Minibinder variants against a Steroidobacteraceae HPt domain-containing protein

Target sequence: MASGPDELRAKMVQIAGRYIERVTREVVQLKTLVDNAASGNLDVVREIETLTHRMHGSGAMLQFHEISGCAGEMERLAASFVASGTVDQPRMVEALANLQTAIDKAVAARSAG

Starting minibinder, 68 residues: SEEEANRVLKIKGNEALKLAVSKGAKSKEEIEKIVKDFYQKNKKVISKPVYELFLDDFIFLFEFAGFI

This is the structural model for those sequences.
């Protein structure tokens, strides 16, 4: 029962809104994981990698390019820490702050529109 | 370049997402079929590992949006 371009656009807006809701909750989860990564626990870092991977891919599909870019940077950092066995937690904190800023910008832009 | 190829694939990812939405996919299996068919028709620009990355993201988005 697709009724053409207006229904497609409405559904894409709905998916985009759900994505923003999800990443807003996930960044809270990421704050806890990044705090815990200070222990050097690589399982925590692998969780960060998995979560940011999904934010990165989904953000790119929905054309949230800044969120996608910041999440991708966190994913790349997490992968490098797993590979080296050494966690640079302050760099992860900085990357998280950038991601939070990108999410805040997207939230503000949607509210203004 | 690999960066340019990834950018093109991300753009086509939006097209594939719109296609799955327009077809009214209601299950994980329907999404997988639509995504697979789309990327098979575009195989010249999309590698198999990149396809598998985006498939998981499609399913996750649909579940979270409540479409499935």
């Amino acid at each position: 029962m697709a009724s053409g371009p207006d229904e497609l656009r409405a559904k894409m807006v709905q998916i985009a809104g759900r994505y923003i809701e999800r990443v807003t909750r996930e960044v809270v989860q990421l704050k806890t994981l990044v705090d815990n990564a200070a222990s050097g626990n690589l399982d925590v870092v692998r969780e960060i990698e998995t979560l940011t991977h999904r934010m990165h891919g989904s953000g790119a599909m929905l054309q949230f390019h800044e969120i996608s870019g910041c999440a991708g940077e966190m994913e790349r950092l997490a992968a490098s820490f797993v590979a080296s066995g050494t966690v640079d937690q302050p760099r992860m904190v900085e990357a998280l702050a950038n991601l939070q800023t990108a999410i805040d910008k997207a939230v503000a832009a949607r509210s203004a529109g | 370049s690999e960066e340019e190829a990834n950018r093109v694939l991300k753009i086509k990812g939006n097209e594939a997402l719109k296609l799955a939405v327009s077809k009214g996919a209601k299950s994980k299996e329907e999404i997988e079929k639509i995504v697979k068919d789309f990327y098979q028709k575009n195989k010249k620009v999309i590698s198999k590992p990149v396809y598998e990355l985006f498939l998981d993201d499609f399913i996750f988005l649909f579940e979270f949006a409540g479409f499935i």

The site on this HPt domain-containing protein was mostly helical. Target residues L8, M12, I15, M61 and L62 offered a nonpolar surface, with basic K11, R18, R22 and R54 nearby and a run of small residues at G57, S58 and A60. The binder faced it with helices 1 and 3 and its C-terminal loop. All structures and binding effects described here were computed, not measured. Each trial was built on and compared with the current lead, initially the starting design.

In trial 1, carrying N14W, the modelled complex appeared less stable than the current lead. Binder N14, in helix 1, had hydrogen-bonded to the backbone of target M61 and rested against target Q63. The variant could not be placed reliably, but a bulky indole probably could not reproduce the small amide's fit. N14 stayed.

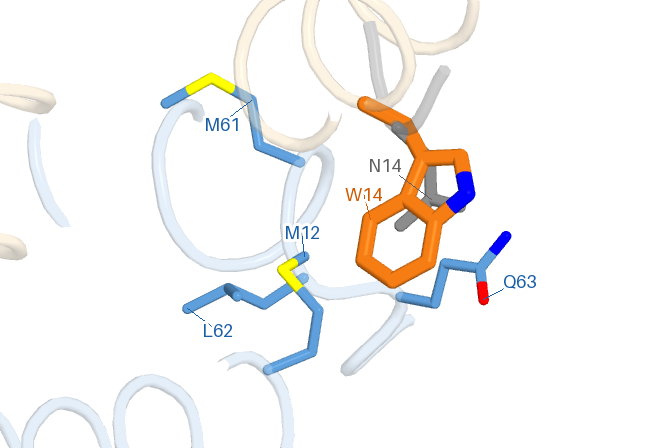
N14W, with the old side chain in gray, the new one in orange, and target M12, M61, L62 and Q63 in blue. Here and below, any dashes link polar atoms that lie close in one sampled model; the discussion ignores those that don't recur across predictions.

In trial 2, the predicted effect of F67E on binding was favorable. In the binder's C-terminal loop, F67 had lain against target K11, Q14 and I15. Glutamate kept the I15 contact and formed a salt bridge with K11, plausibly a good match for this charged edge of the site. Other contacts shifted too, including a new hydrogen bond from binder N6 to target H56. F67E was carried forward.

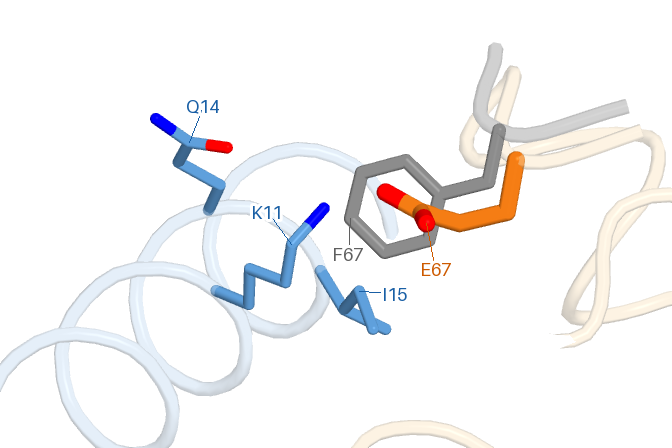
F67E with target K11, Q14 and I15.

Trial 3 checked L9V/D57Y in silico, and it looked like a large downgrade. Binder L9, in helix 1, had only grazed the target around A60 and M61, while binder D57, in helix 3, had hydrogen-bonded to target H53. No dependable bound arrangement emerged. Tyrosine may have crowded the target helix, but neither mutation was tested alone. Both were dropped.

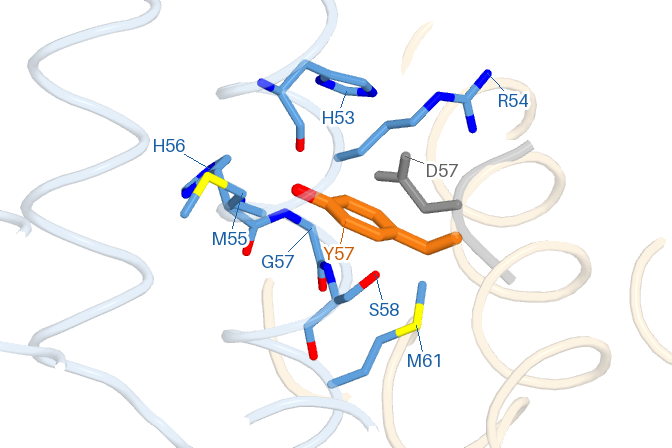
D57Y, with the variant laid onto the earlier design's pose, near target H53, R54, G57, S58 and M61.

Judged against the current lead, F58V in trial 4 conferred essentially no change in predicted binding. Valine at this helix 3 position met target M61 as phenylalanine had, suggesting that the aromatic ring was dispensable. The current lead was unchanged.

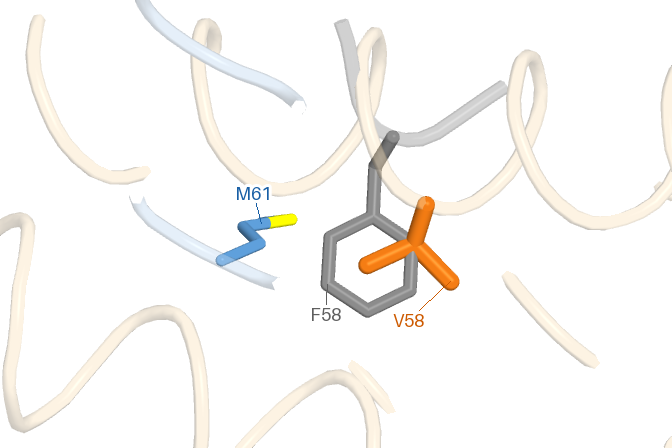
F58V beside target M61.

With N14R in trial 5, the computed complex appeared far less stable than the current lead. Its pose was too uncertain to assign new contacts. Arginine can donate hydrogen bonds, but it is long and charged, and probably could not meet the backbone of target M61 as binder N14 did. The mutation was discarded.

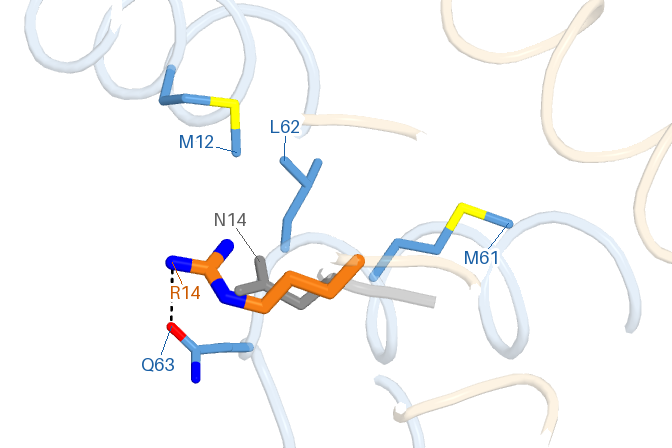
N14R with target M12, M61, L62 and Q63.

In trial 6, the effect of D57H on modelled binding was neutral. The aspartate's hydrogen bond to target H53 gave way to histidine resting against target H53 and G57, apparently an even exchange of polar bonding for surface contact. It was not adopted.

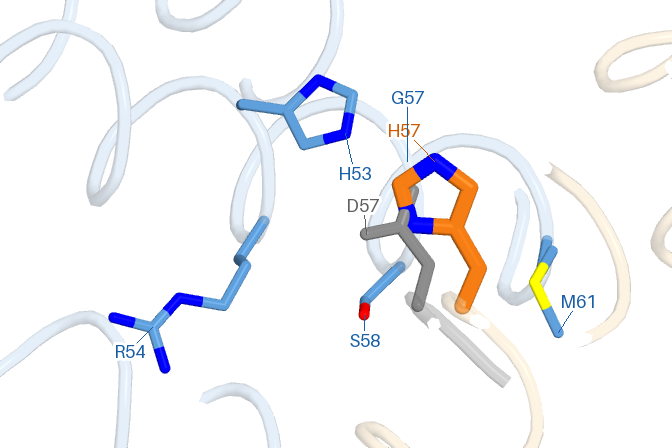
D57H with target H53, R54, G57, S58 and M61.

Trial 7 tested F60I computationally, and it looked like a wash. Binder F60, in helix 3, had lain against target R22 and R54, whereas isoleucine reached only R54. The ring's contact with R22 therefore seemed to contribute little. F60 remained.

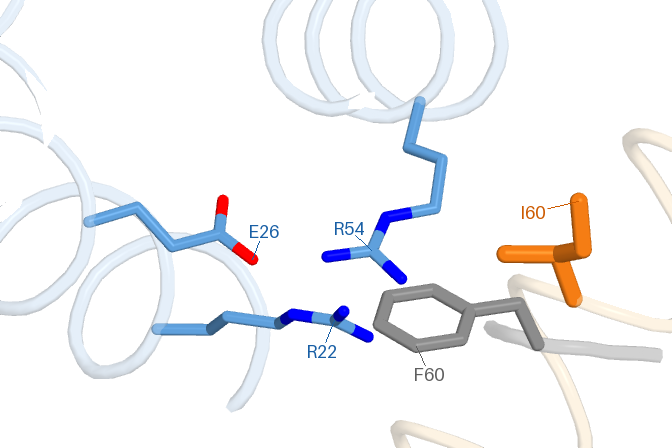
F60I with target R22, E26 and R54.

Relative to the current lead, G13M/N14W in trial 8 greatly diminished predicted binding. Binder G13 had sat just within reach of target M61, next to the hydrogen bond made by binder N14. The variant had no trustworthy pose. N14W had already been unfavorable alone, and methionine may have added crowding, though its share was not isolated. Neither was kept.

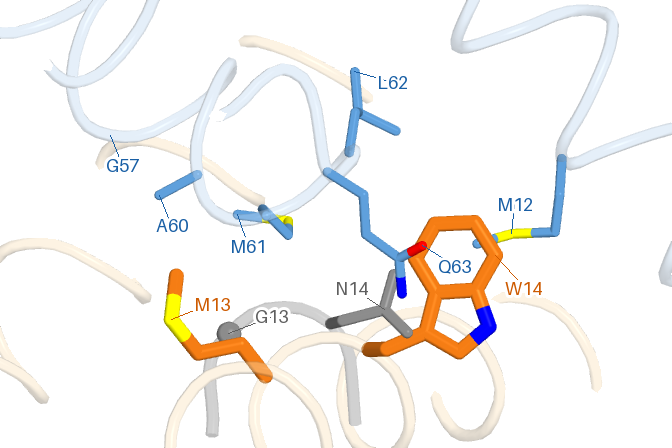
G13M/N14W with target M12, G57, A60, M61, L62 and Q63.

Carrying L17F in trial 9, the complex was predicted to be less stable than the current lead. Binder L17, in helix 1, had nestled against target M12, M61 and L62. Phenylalanine exchanged M61 for target I15, and binder D57 gained a salt bridge with target R54. These contacts did not readily explain the decline, though leucine's shape may have suited the patch better. L17 stayed.

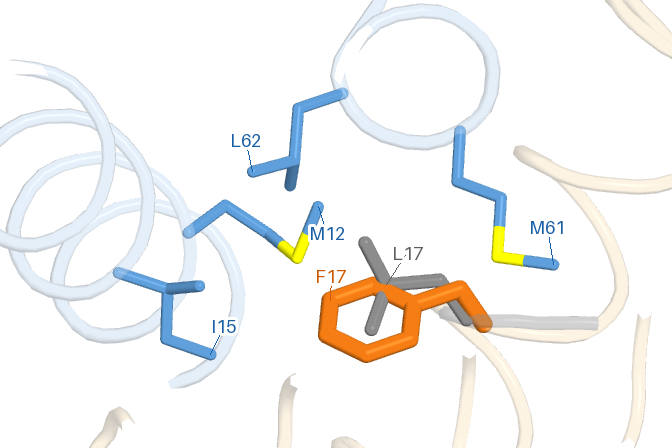
L17F among target M12, I15, M61 and L62.

In trial 10, the computed effect of S22A/L53Y on binding was neutral. Binder position 22, in helix 1, only skimmed the target near L8 as either serine or alanine. In helix 3, tyrosine made fuller contact with target H53 than leucine had, without a net benefit for the pair. Both were set aside.

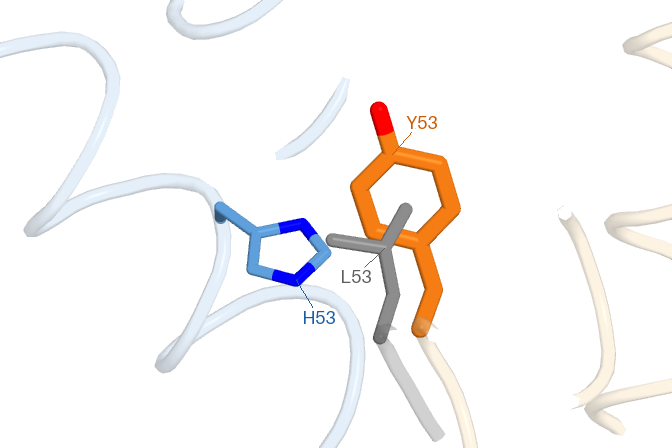
L53Y beside target H53.

Trial 11 checked K10S in silico, and it looked like an upgrade. In the current lead, K10 of binder helix 1 had only brushed target A60 and H65. Serine settled against A60 and hydrogen-bonded to its backbone, while also bonding to target Q63 through both side chain and backbone. A short hydroxyl side chain probably suited this close approach better than a long, flexible lysine. K10S was carried forward.

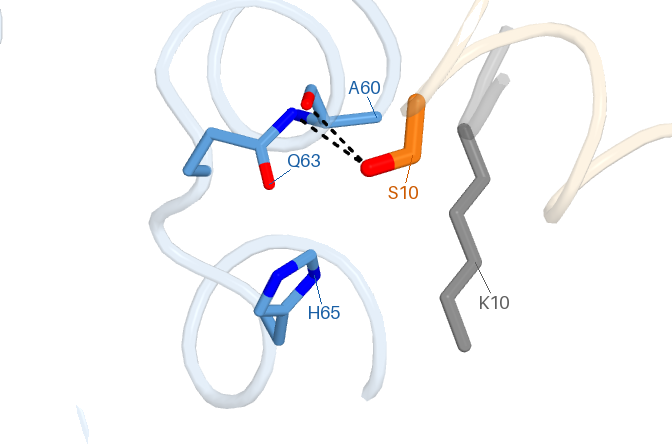
K10S with target A60, Q63 and H65.

Judged against the current lead, L53N/E67Y in trial 12 conferred weaker predicted binding. Binder L53 had rested on target H53, which asparagine hardly reached. Tyrosine at binder position 67 lay against target K11 but could not keep the salt bridge. Either loss could have contributed, and the pair was dropped.

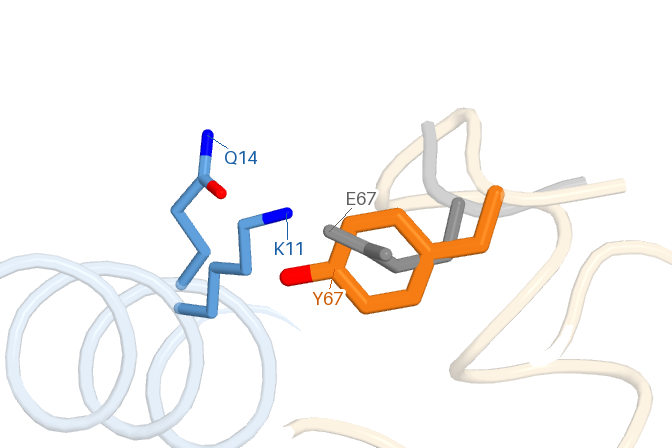
E67Y, with the old binder laid onto the new pose, near target K11 and Q14.

With F64I in trial 13, the modelled complex appeared more stable than the current lead. Binder F64, in helix 3, had leaned on target R22. Isoleucine contacted target R18, Y19 and R22, and its backbone hydrogen-bonded to R18. Binder F60 and L61 also reached target S58 and Y19, respectively, suggesting that the smaller side chain let the helix seat more closely. F64I was kept.

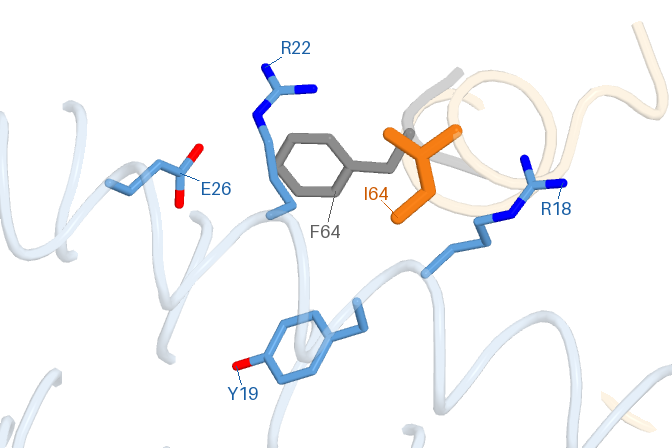
F64I with target R18, Y19, R22 and E26.

In trial 14, the predicted effect of G66Y on binding was strongly detrimental. Glycine in the binder's C-terminal loop had made glancing contact with target R18, and tyrosine only grazed target K11 and R18. Binder E67 lost its salt bridge, and binder L61 lost target I15 and Y19. Glycine permits backbone angles that other residues disfavor, so replacing it may have distorted the turn out of helix 3. G66 stayed.

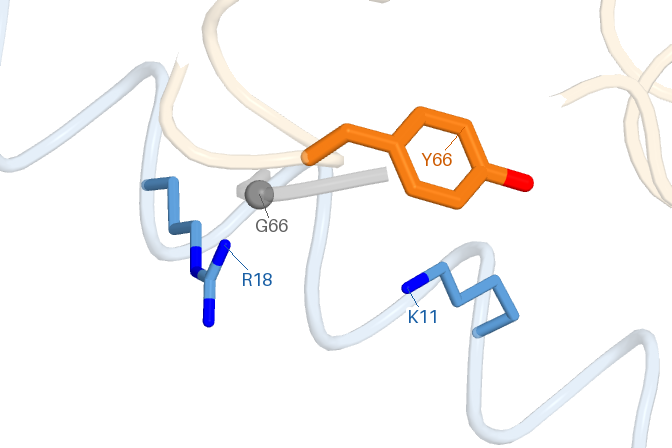
G66Y with target K11 and R18.

Trial 15 evaluated D56S/D57N computationally, and it looked like an upgrade. Binder position 56 had no consistent target contact before or after. Binder D57 had by then lain against target G57 and M61; asparagine kept those contacts and hydrogen-bonded to the side chain and backbone of target S58. An amide can donate hydrogen bonds where a carboxylate cannot, which may explain the gain, although the mutations were not separated. Both were carried forward.

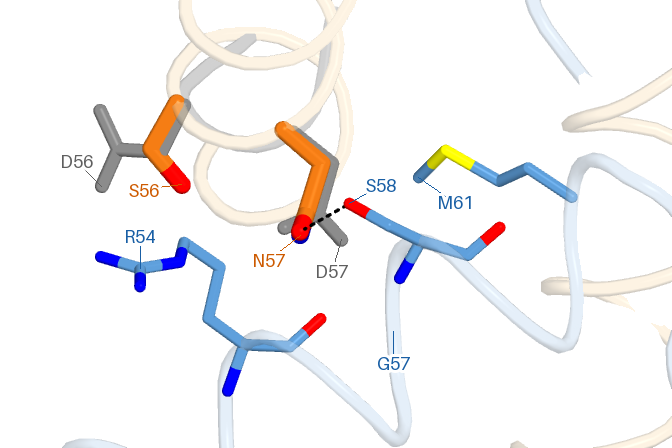
D56S/D57N with target R54, G57, S58 and M61.

Compared with the current lead, F58T in trial 16 conferred improved predicted binding. Binder F58 had pressed against target M61, which threonine scarcely reached, and contacts elsewhere were lost, including the side-chain hydrogen bond from binder S10 to target Q63. The contacts did not explain the gain. Similarly sized valine had been neutral in an earlier background, so smaller size alone was a doubtful explanation. F58T was kept.

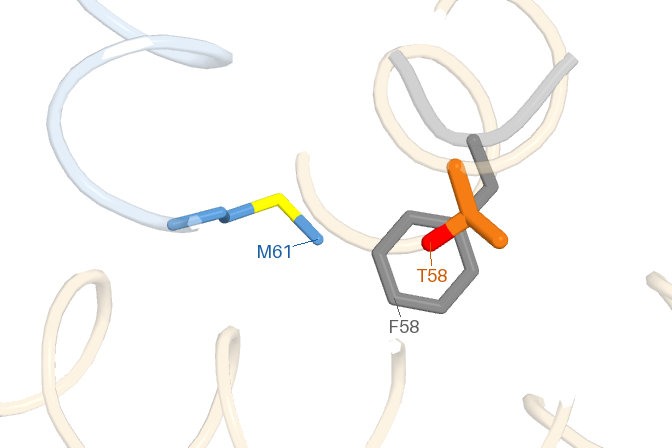
F58T beside target M61.

Carrying E67F in trial 17, the computed complex appeared about as stable as the current lead. Restoring phenylalanine traded the salt bridge with target K11 for contact with target K11, Q14 and I15. Glutamate's advantage in trial 2 thus seemed to depend on the rest of the binder. E67 remained.

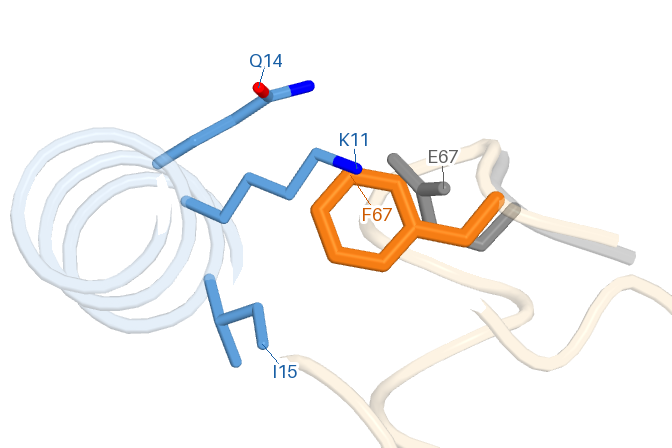
E67F with target K11, Q14 and I15.

The best design overall came from trial 16 and carried K10S/D56S/D57N/F58T/F64I/F67E. It ranked far above the starting design, and its interface was predicted with confidence.

Final sequence: SEEEANRVLSIKGNEALKLAVSKGAKSKEEIEKIVKDFYQKNKKVISKPVYELFLSNTIFLFEIAGEI

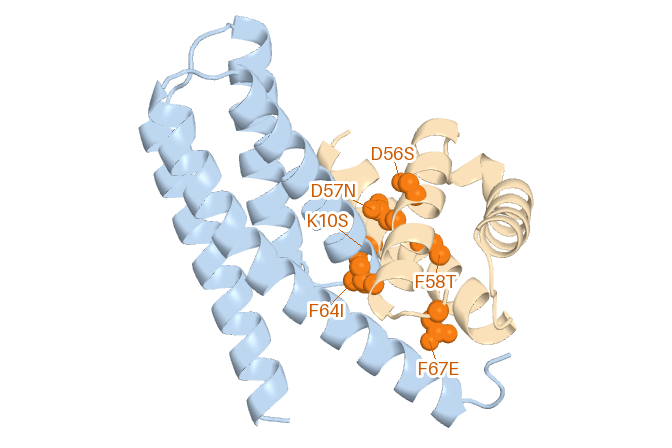
The whole final complex, with the target in pale blue, the binder in pale orange, and side chains that differ from the start as orange spheres.

Against this target, the predictions favored short polar side chains that could hydrogen-bond at close range: binder S10 and N14 to the backbone of target A60 and M61, and binder N57, introduced together with S56, to target S58. They favored aliphatic side chains over the rest of the core, with binder L17 on target M12 and L62 and binder I64 against target R18, Y19 and R22; phenylalanine ranked lower at both positions. Binder V21, L61 and A65 added nonpolar contact but were never varied.

At binder position 67, the predictions supported glutamate opposite target K11, although phenylalanine did about as well in the final background. They preferred threonine to phenylalanine at binder position 58, for unclear reasons, and accepted phenylalanine or isoleucine at 60. They argued most clearly against large replacements for binder N14 and against tyrosine in place of the binder's loop residue G66, and they also disfavored the pairs L9V/D57Y and L53N/E67Y.